Target, a phage transcriptional protein from Gammaproteobacteria (possibly one domain of it): MTAQPTQINLLNHHAAKRLRQLREQMALSRPKFADLLGIPPTTIKNYELGYREIGGGLFLLIANHPDLKQHIDWLLTGQAPSQIAEA

Starting nanobody (VHH): QVQLVESGGGLVQAGGSLRLSCAASGFKYGPFIMAWFRRAPGKEREFVAAIRLLFDTTYYADSVKGRFTISRDHAKNTVSLQMNSLRPEDTAVYYCAAAEKMITYVPRPEKYDYWGQGTRVTVSA

Here is the predicted structure of the unmutated complex.
């Protein structure tokens, strides 16, 4: 089954919330977060508030940033690491 | 510079309760996991509980499941450990630990970059 437009909107909505959660956990303002990624602050605002679908370029920037790349899987899928007992 | 400050330790009777807190400051990009470890006299540090701060996912050592609850203040990088039904075996110095990197193997103390000075908990019979 191909993704419906409403399903993509829901996935984007949840990713936008996770993007805001990441920024806030890092204690960064939108301008500081934007500077870290090399994009305009208004782009971060539009993504977080859902005014614009998150562009693939943001995910590429995060996936290739040494301080942010560890979060890309969670940002895309919402899945937390589940393992506790492995060595 | 990073600081972790524990508080809330003390003396309590067996069966009683205590609540520990850990305040975190000085992180460049914030911690993503915080944990409690403890060290009883003459023993090595052992894992107690942890919380992943983006997900609020919690982890507990088997010896404390059902009795201890880890939680965090979403407005601050502060975590708490509610310890109920305390036993003399819970007597230890309790340490707060944190990491800025995602940790796959939560119970391993060497995976945590930052440590507090500890707060003493004594549970009398």
């Amino acid at each position: 089954m191909t993704a419906q437009p409403t399903q993509i909107n829901l996935l984007n909505h949840h990713a936008a919330k996770r993007l805001r959660q990441l920024r806030e956990q890092m204690a960064l303002s939108r301008p500081k977060f934007a500077d870290l990624l090399g994009i305009p602050p208004t782009t971060i605002k539009n993504y977080e508030l859902g005014y614009r679908e998150i562009g693939g370029g943001l995910f590429l920037l995060i996936a290739n940033h040494p301080d942010l790349k560890q979060h890309i899987d969670w940002l895309l899928t919402g899945q937390a690491p589940s393992q506790i007992a492995e060595a | 510079q990073v600081q972790l400050v524990e508080s809330g330790g003390g003396l309590v009777q067996a069966g009683g309760s205590l609540r520990l807190s850990c305040a975190a400051s000085g992180f460049k990009y914030g911690p993503f996991i915080m944990a409690w470890f403890r060290r009883a006299p003459g023993k090595e540090r052992e894992f107690v509980a942890a919380i992943r701060l983006l997900f609020d996912t919690t982890y507990y050592a088997d010896s404390v499941k059902g009795r201890f609850t880890i939680s965090r203040d979403h407005a601050k990088n502060t975590v708490s450990l509610q310890m109920n039904s305390l036993r003399p075996e819970d007597t230890a110095v309790y340490y707060c630990a944190a990491a800025e990197k995602m940790i796959t193997y939560v119970p391993r103390p060497e995976k945590y970059d930052y440590w507090g000075q500890g707060t003493r908990v004594t549970v009398s019979a």

The site combined helical target residues, including Q21, L22, Q25, M26, Q70, H71 and W74, with a loop running from Q79 to E86. The nanobody's CDR1 lay against the region around M26, CDR2 reached from L22 to the loop, and CDR3 met Q70, H71 and P81. Framework residues R72 and N77 hydrogen-bonded to target Q25. Numbering is sequential along each chain and follows no antibody scheme.

All structures were predicted, and each effect on binding was estimated from computed scores rather than measured. Each trial mutated the parent, meaning the best nanobody up to that point.

Trial 1, Y to R at position 105 with P to A at position 107, scored level with the parent. In CDR3, Y105 had grazed target I84 and E86, whereas arginine rested against A85. Neither residue at 107 made a lasting contact, and binder M102 lost its packing on target P81. The mutations were not kept.

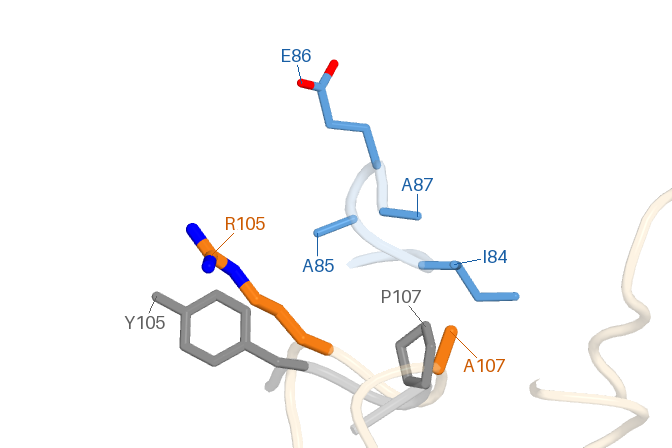
Y to R at position 105 and P to A at position 107 near target I84 to A87, with old side chains gray, new ones orange and target residues blue. Here and below, any dashes link polar atoms that lie close in one sampled model; the text follows the consensus of the predictions, so the two can differ.

Trial 2, F to I at position 32, was expected to hurt binding. This CDR1 ring had nestled among target L22, Q25, M26 and H71, and with isoleucine the nanobody could not be placed reliably. Hydrophobic character alone was apparently not enough here.

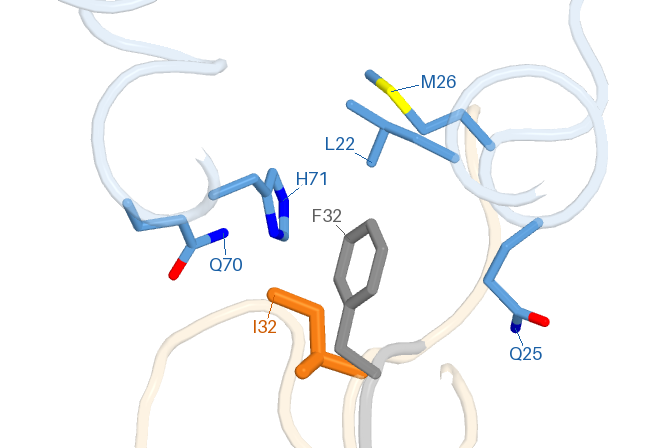
F to I at position 32, overlaid on the parent's pose beside target L22, Q25, M26 and H71.

In trial 3, F to S at position 32 scored far below the parent. No dependable binding mode emerged. A small, polar serine probably left bare the largely nonpolar patch that the ring had covered.

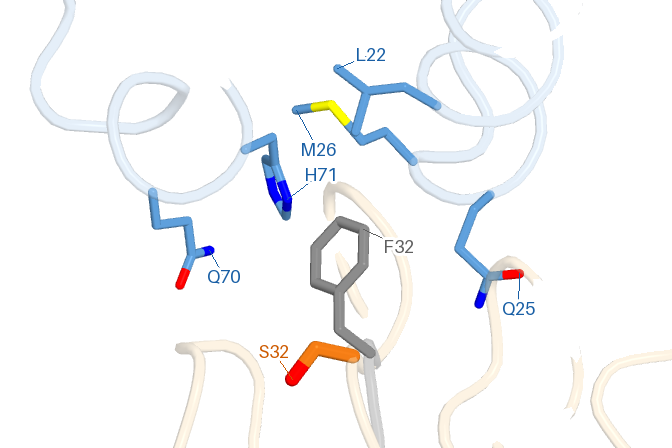
F to S at position 32, overlaid on the parent's pose beside target L22, Q25, M26 and H71.

Trial 4 changed P to M at position 107 and scored above the parent. Proline had made no stable contact, and methionine only brushed target Q83, which hardly explains the gain. Removing proline's backbone constraint may have let CDR3 settle differently. M107 was carried forward.

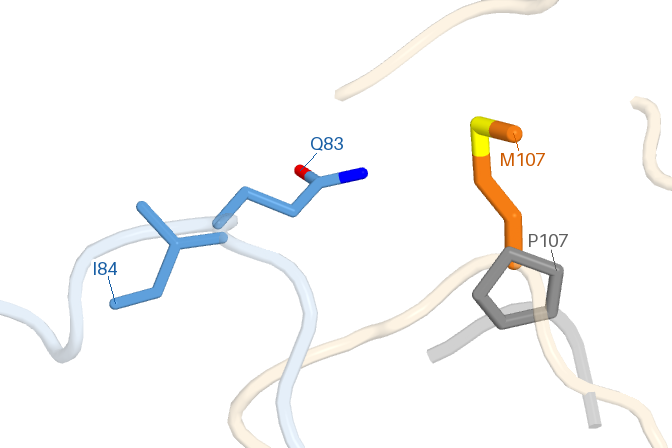
P to M at position 107, near target Q83 and I84.

Trial 5, M to F at position 102, scored below the new parent. This CDR3 methionine had packed against target Q70, H71 and P81. Phenylalanine retained only the P81 packing and the backbone hydrogen bond to Q70. A rigid ring may have fitted this space less well than an aliphatic chain.

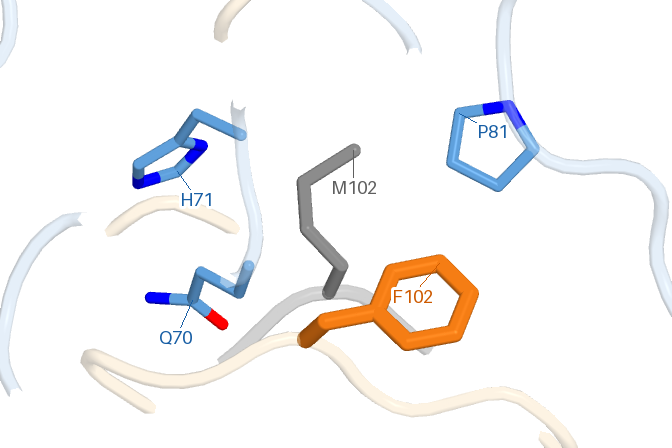
M to F at position 102, with target Q70, H71 and P81.

Changing P to K at position 31, in trial 6, was expected to hurt badly. The backbone of this CDR1 proline had hydrogen-bonded to target Q25, and the lysine variant gave no trustworthy pose. Lysine can offer the same carbonyl, so proline's value may have lain in shaping the loop beside binder F32.

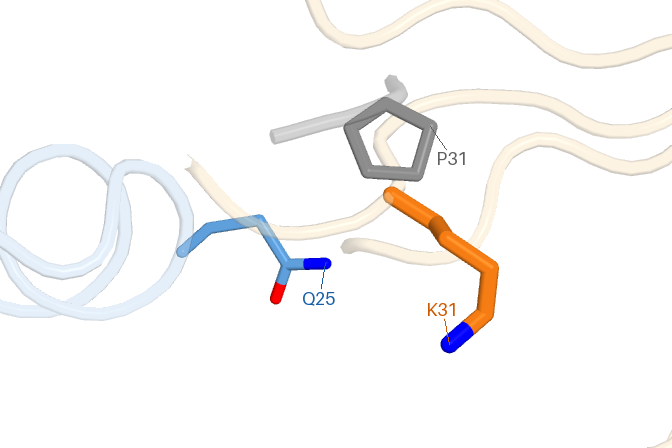
P to K at position 31, with target Q25.

Trial 7, L to T at position 54, scored far below the parent. The CDR2 leucine had lain against target L22, Q25 and W74, while the threonine variant's placement was uncertain. Being shorter and more polar, threonine presumably could not fill the space between those side chains.

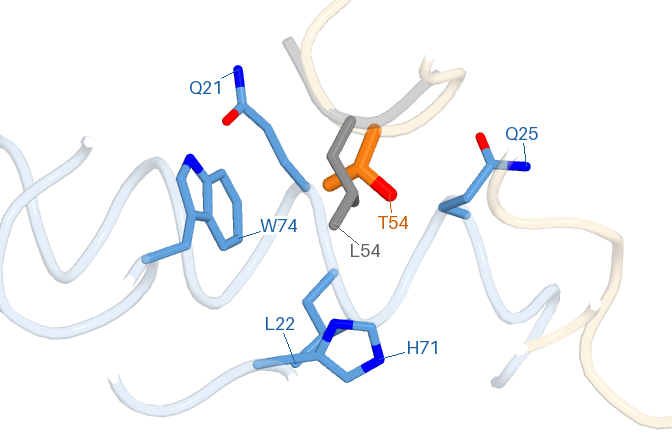
L to T at position 54, among target Q21, L22, Q25, H71 and W74.

Trial 8 paired Y to Q at position 29 with R to Y at position 52 and was expected to hurt greatly. Y29 in CDR1 had covered target M26, L28, L36 and D67, and R52 in CDR2 had leaned on target P81. The variant had no convincing pose. Losing a broad aromatic contact was a plausible cause, but the two effects could not be separated.

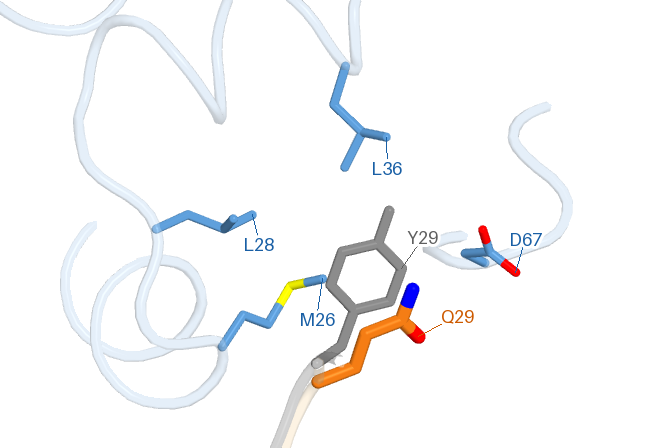
Y to Q at position 29, with target M26, L28, L36 and D67.

In trial 9, R to L at position 52 scored below the parent. The complex was too uncertain to show whether the contact with target P81 survived. Arginine's long, flexible chain may have reached that proline in a way leucine could not.

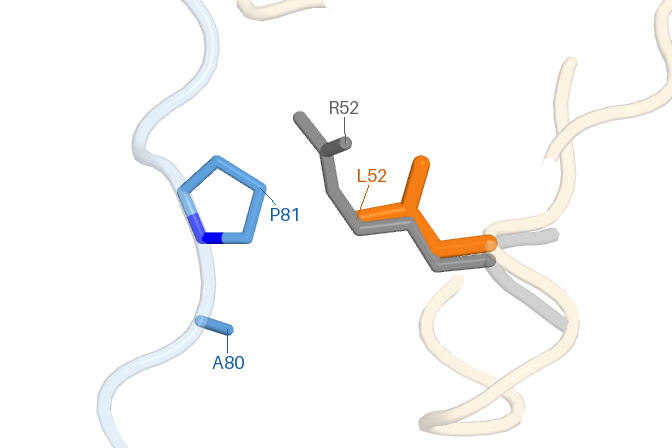
R to L at position 52, beside target A80 and P81.

Trial 10, F to Q at position 32 with M to H at position 102, was expected to hurt. Both original side chains had touched target H71, with F32 extending to L22 and M26, and M102 to Q70 and P81. Making both more polar likely weakened this packing, though no reliable structure resulted and neither mutation could be blamed alone.

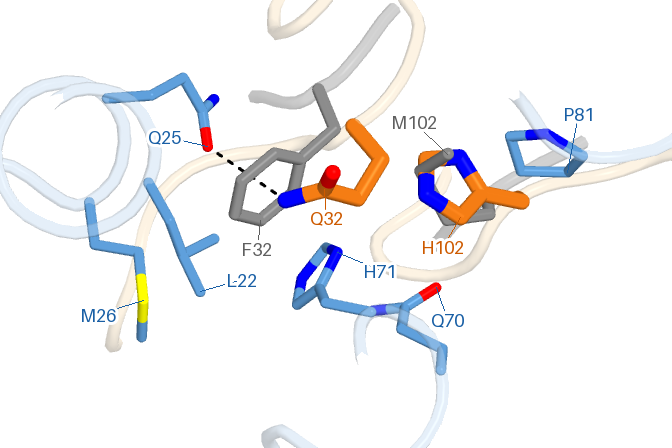
F to Q at position 32 and M to H at position 102, with target L22, Q25, M26, Q70, H71 and P81.

With K to Y at position 101, trial 11 scored far below the parent. This CDR3 lysine had only skimmed target Q70, yet the tyrosine variant could not be positioned with confidence. The contacts did not account for so large a drop.

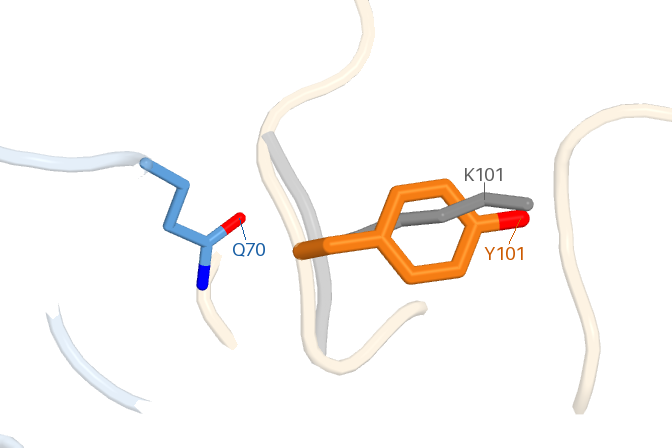
K to Y at position 101, overlaid on the parent's pose near target Q70.

Trial 12, F to E at position 55, scored far above the parent. The CDR2 phenylalanine had packed against target W74, A80 and P81, and glutamate kept W74 and A80. Contacts seen in the starting design also returned: binder L54 met target Q21, and binder N77 hydrogen-bonded to target Q25. No salt bridge appeared for E55, so the slimmer side chain may simply have let the nanobody seat better on the helices. E55 was carried forward.

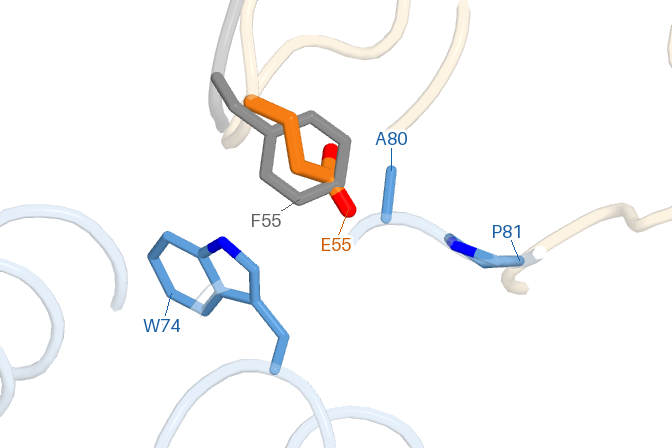
F to E at position 55, with target W74, A80 and P81.

In trial 13, E to D at position 100 was expected to make little difference. Both CDR3 residues hydrogen-bonded to target Q70 through the backbone, which probably made side-chain length unimportant. The parent stayed as it was.

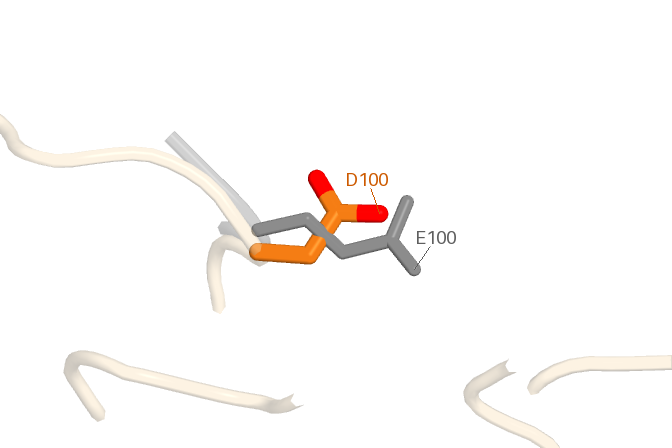
E to D at position 100, with no target residue near enough to be drawn.

Trial 14 combined F to S at position 32 with L to V at position 53 and scored below the parent. Serine gave up the ring's packing and merely grazed target Q70. In CDR2, valine packed against target Q25, which leucine had hardly reached, but binder P31 and N77 lost their hydrogen bonds to it. New contacts on the target loop, from binder E55 to P81 and binder T104 to I84, evidently did not compensate.

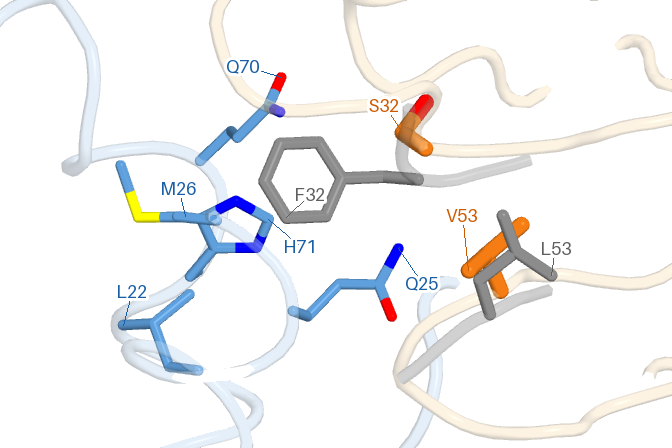
F to S at position 32 and L to V at position 53, with target L22, Q25, M26, Q70 and H71.

Trial 15, F to L at position 32, was expected to hurt severely. Leucine held on to target H71 but lost L22, Q25 and M26. Binder Y29 gained a hydrogen bond to target D67 while leaving L36, and binder N77 lost its bond to target Q25. The full ring seemed necessary to span the patch from L22 to H71.

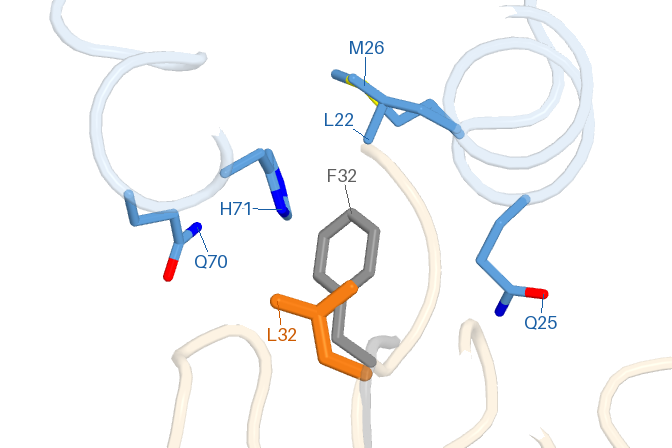
F to L at position 32, with target L22, Q25, M26, Q70 and H71.

Trial 16, E to D at position 100 with M to L at position 102, scored above the parent. Both positions kept their backbone hydrogen bonds to target Q70. Leucine packed against target P81 but no longer Q70 or H71, and binder Y29 lost target L36, so the contacts did not explain the gain. Since D100 alone had been neutral, leucine was the likelier cause, by itself or together with aspartate. Both mutations were carried forward.

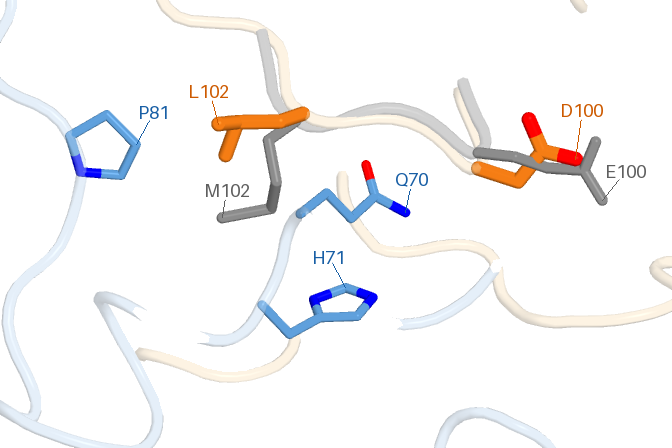
E to D at position 100 and M to L at position 102, with target Q70, H71 and P81.

In trial 17, E to Y at position 55 with Y to R at position 105 scored far below the parent. Tyrosine at 55 added target P81 to W74 and A80, as phenylalanine had, and arginine preserved the packing of position 105 on target I84. Binder Y29 regained target L36 and binder T104 formed a backbone hydrogen bond with target I84, while binder D100 lost its bond to target Q70. Trials 1 and 12 pointed toward the ring at 55 as the problem, although it was not tested alone.

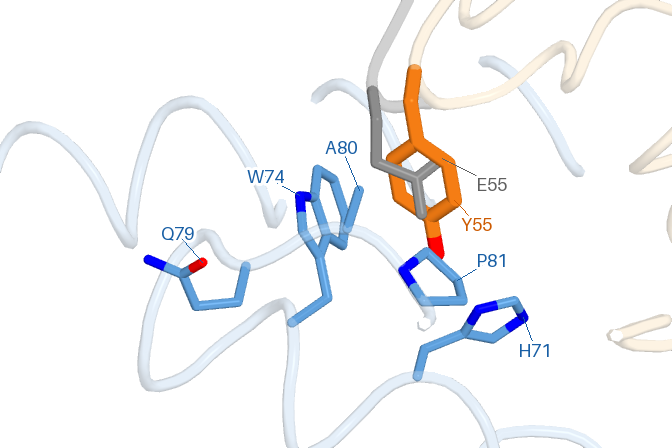
E to Y at position 55, with target H71, W74, Q79, A80 and P81.

The best design came from trial 16 and differed from the start by E55, D100, L102 and M107. It scored far above the starting nanobody, and its interface was predicted with confidence.

Final nanobody: QVQLVESGGGLVQAGGSLRLSCAASGFKYGPFIMAWFRRAPGKEREFVAAIRLLEDTTYYADSVKGRFTISRDHAKNTVSLQMNSLRPEDTAVYYCAAADKLITYVMRPEKYDYWGQGTRVTVSA

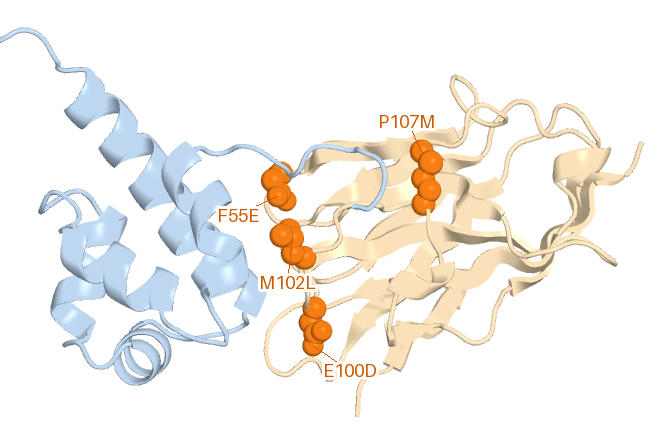
The final complex, with the target pale blue, the nanobody pale orange and the side chains that differ from the start as orange spheres.

Overall, the predictions favored a binder that covered the target's helical patch around L22, M26, H71 and W74 with phenylalanine at 32 and leucine at 54, supported by proline at 31 and probably tyrosine at 29. Toward the target loop, they preferred arginine at 52, glutamate at 55 and an aliphatic chain at 102, with leucine best when paired with D100. Either acidic residue served at 100, while lysine at 101 and methionine at 107 were favored despite little direct contact. In the best model, hydrogen bonds held target Q25, Q70 and Q83, and binder R108 formed a salt bridge with target E86. The predictions argued against smaller or polar replacements at 32 and 54, and against aromatic rings at 55, 101 and 102.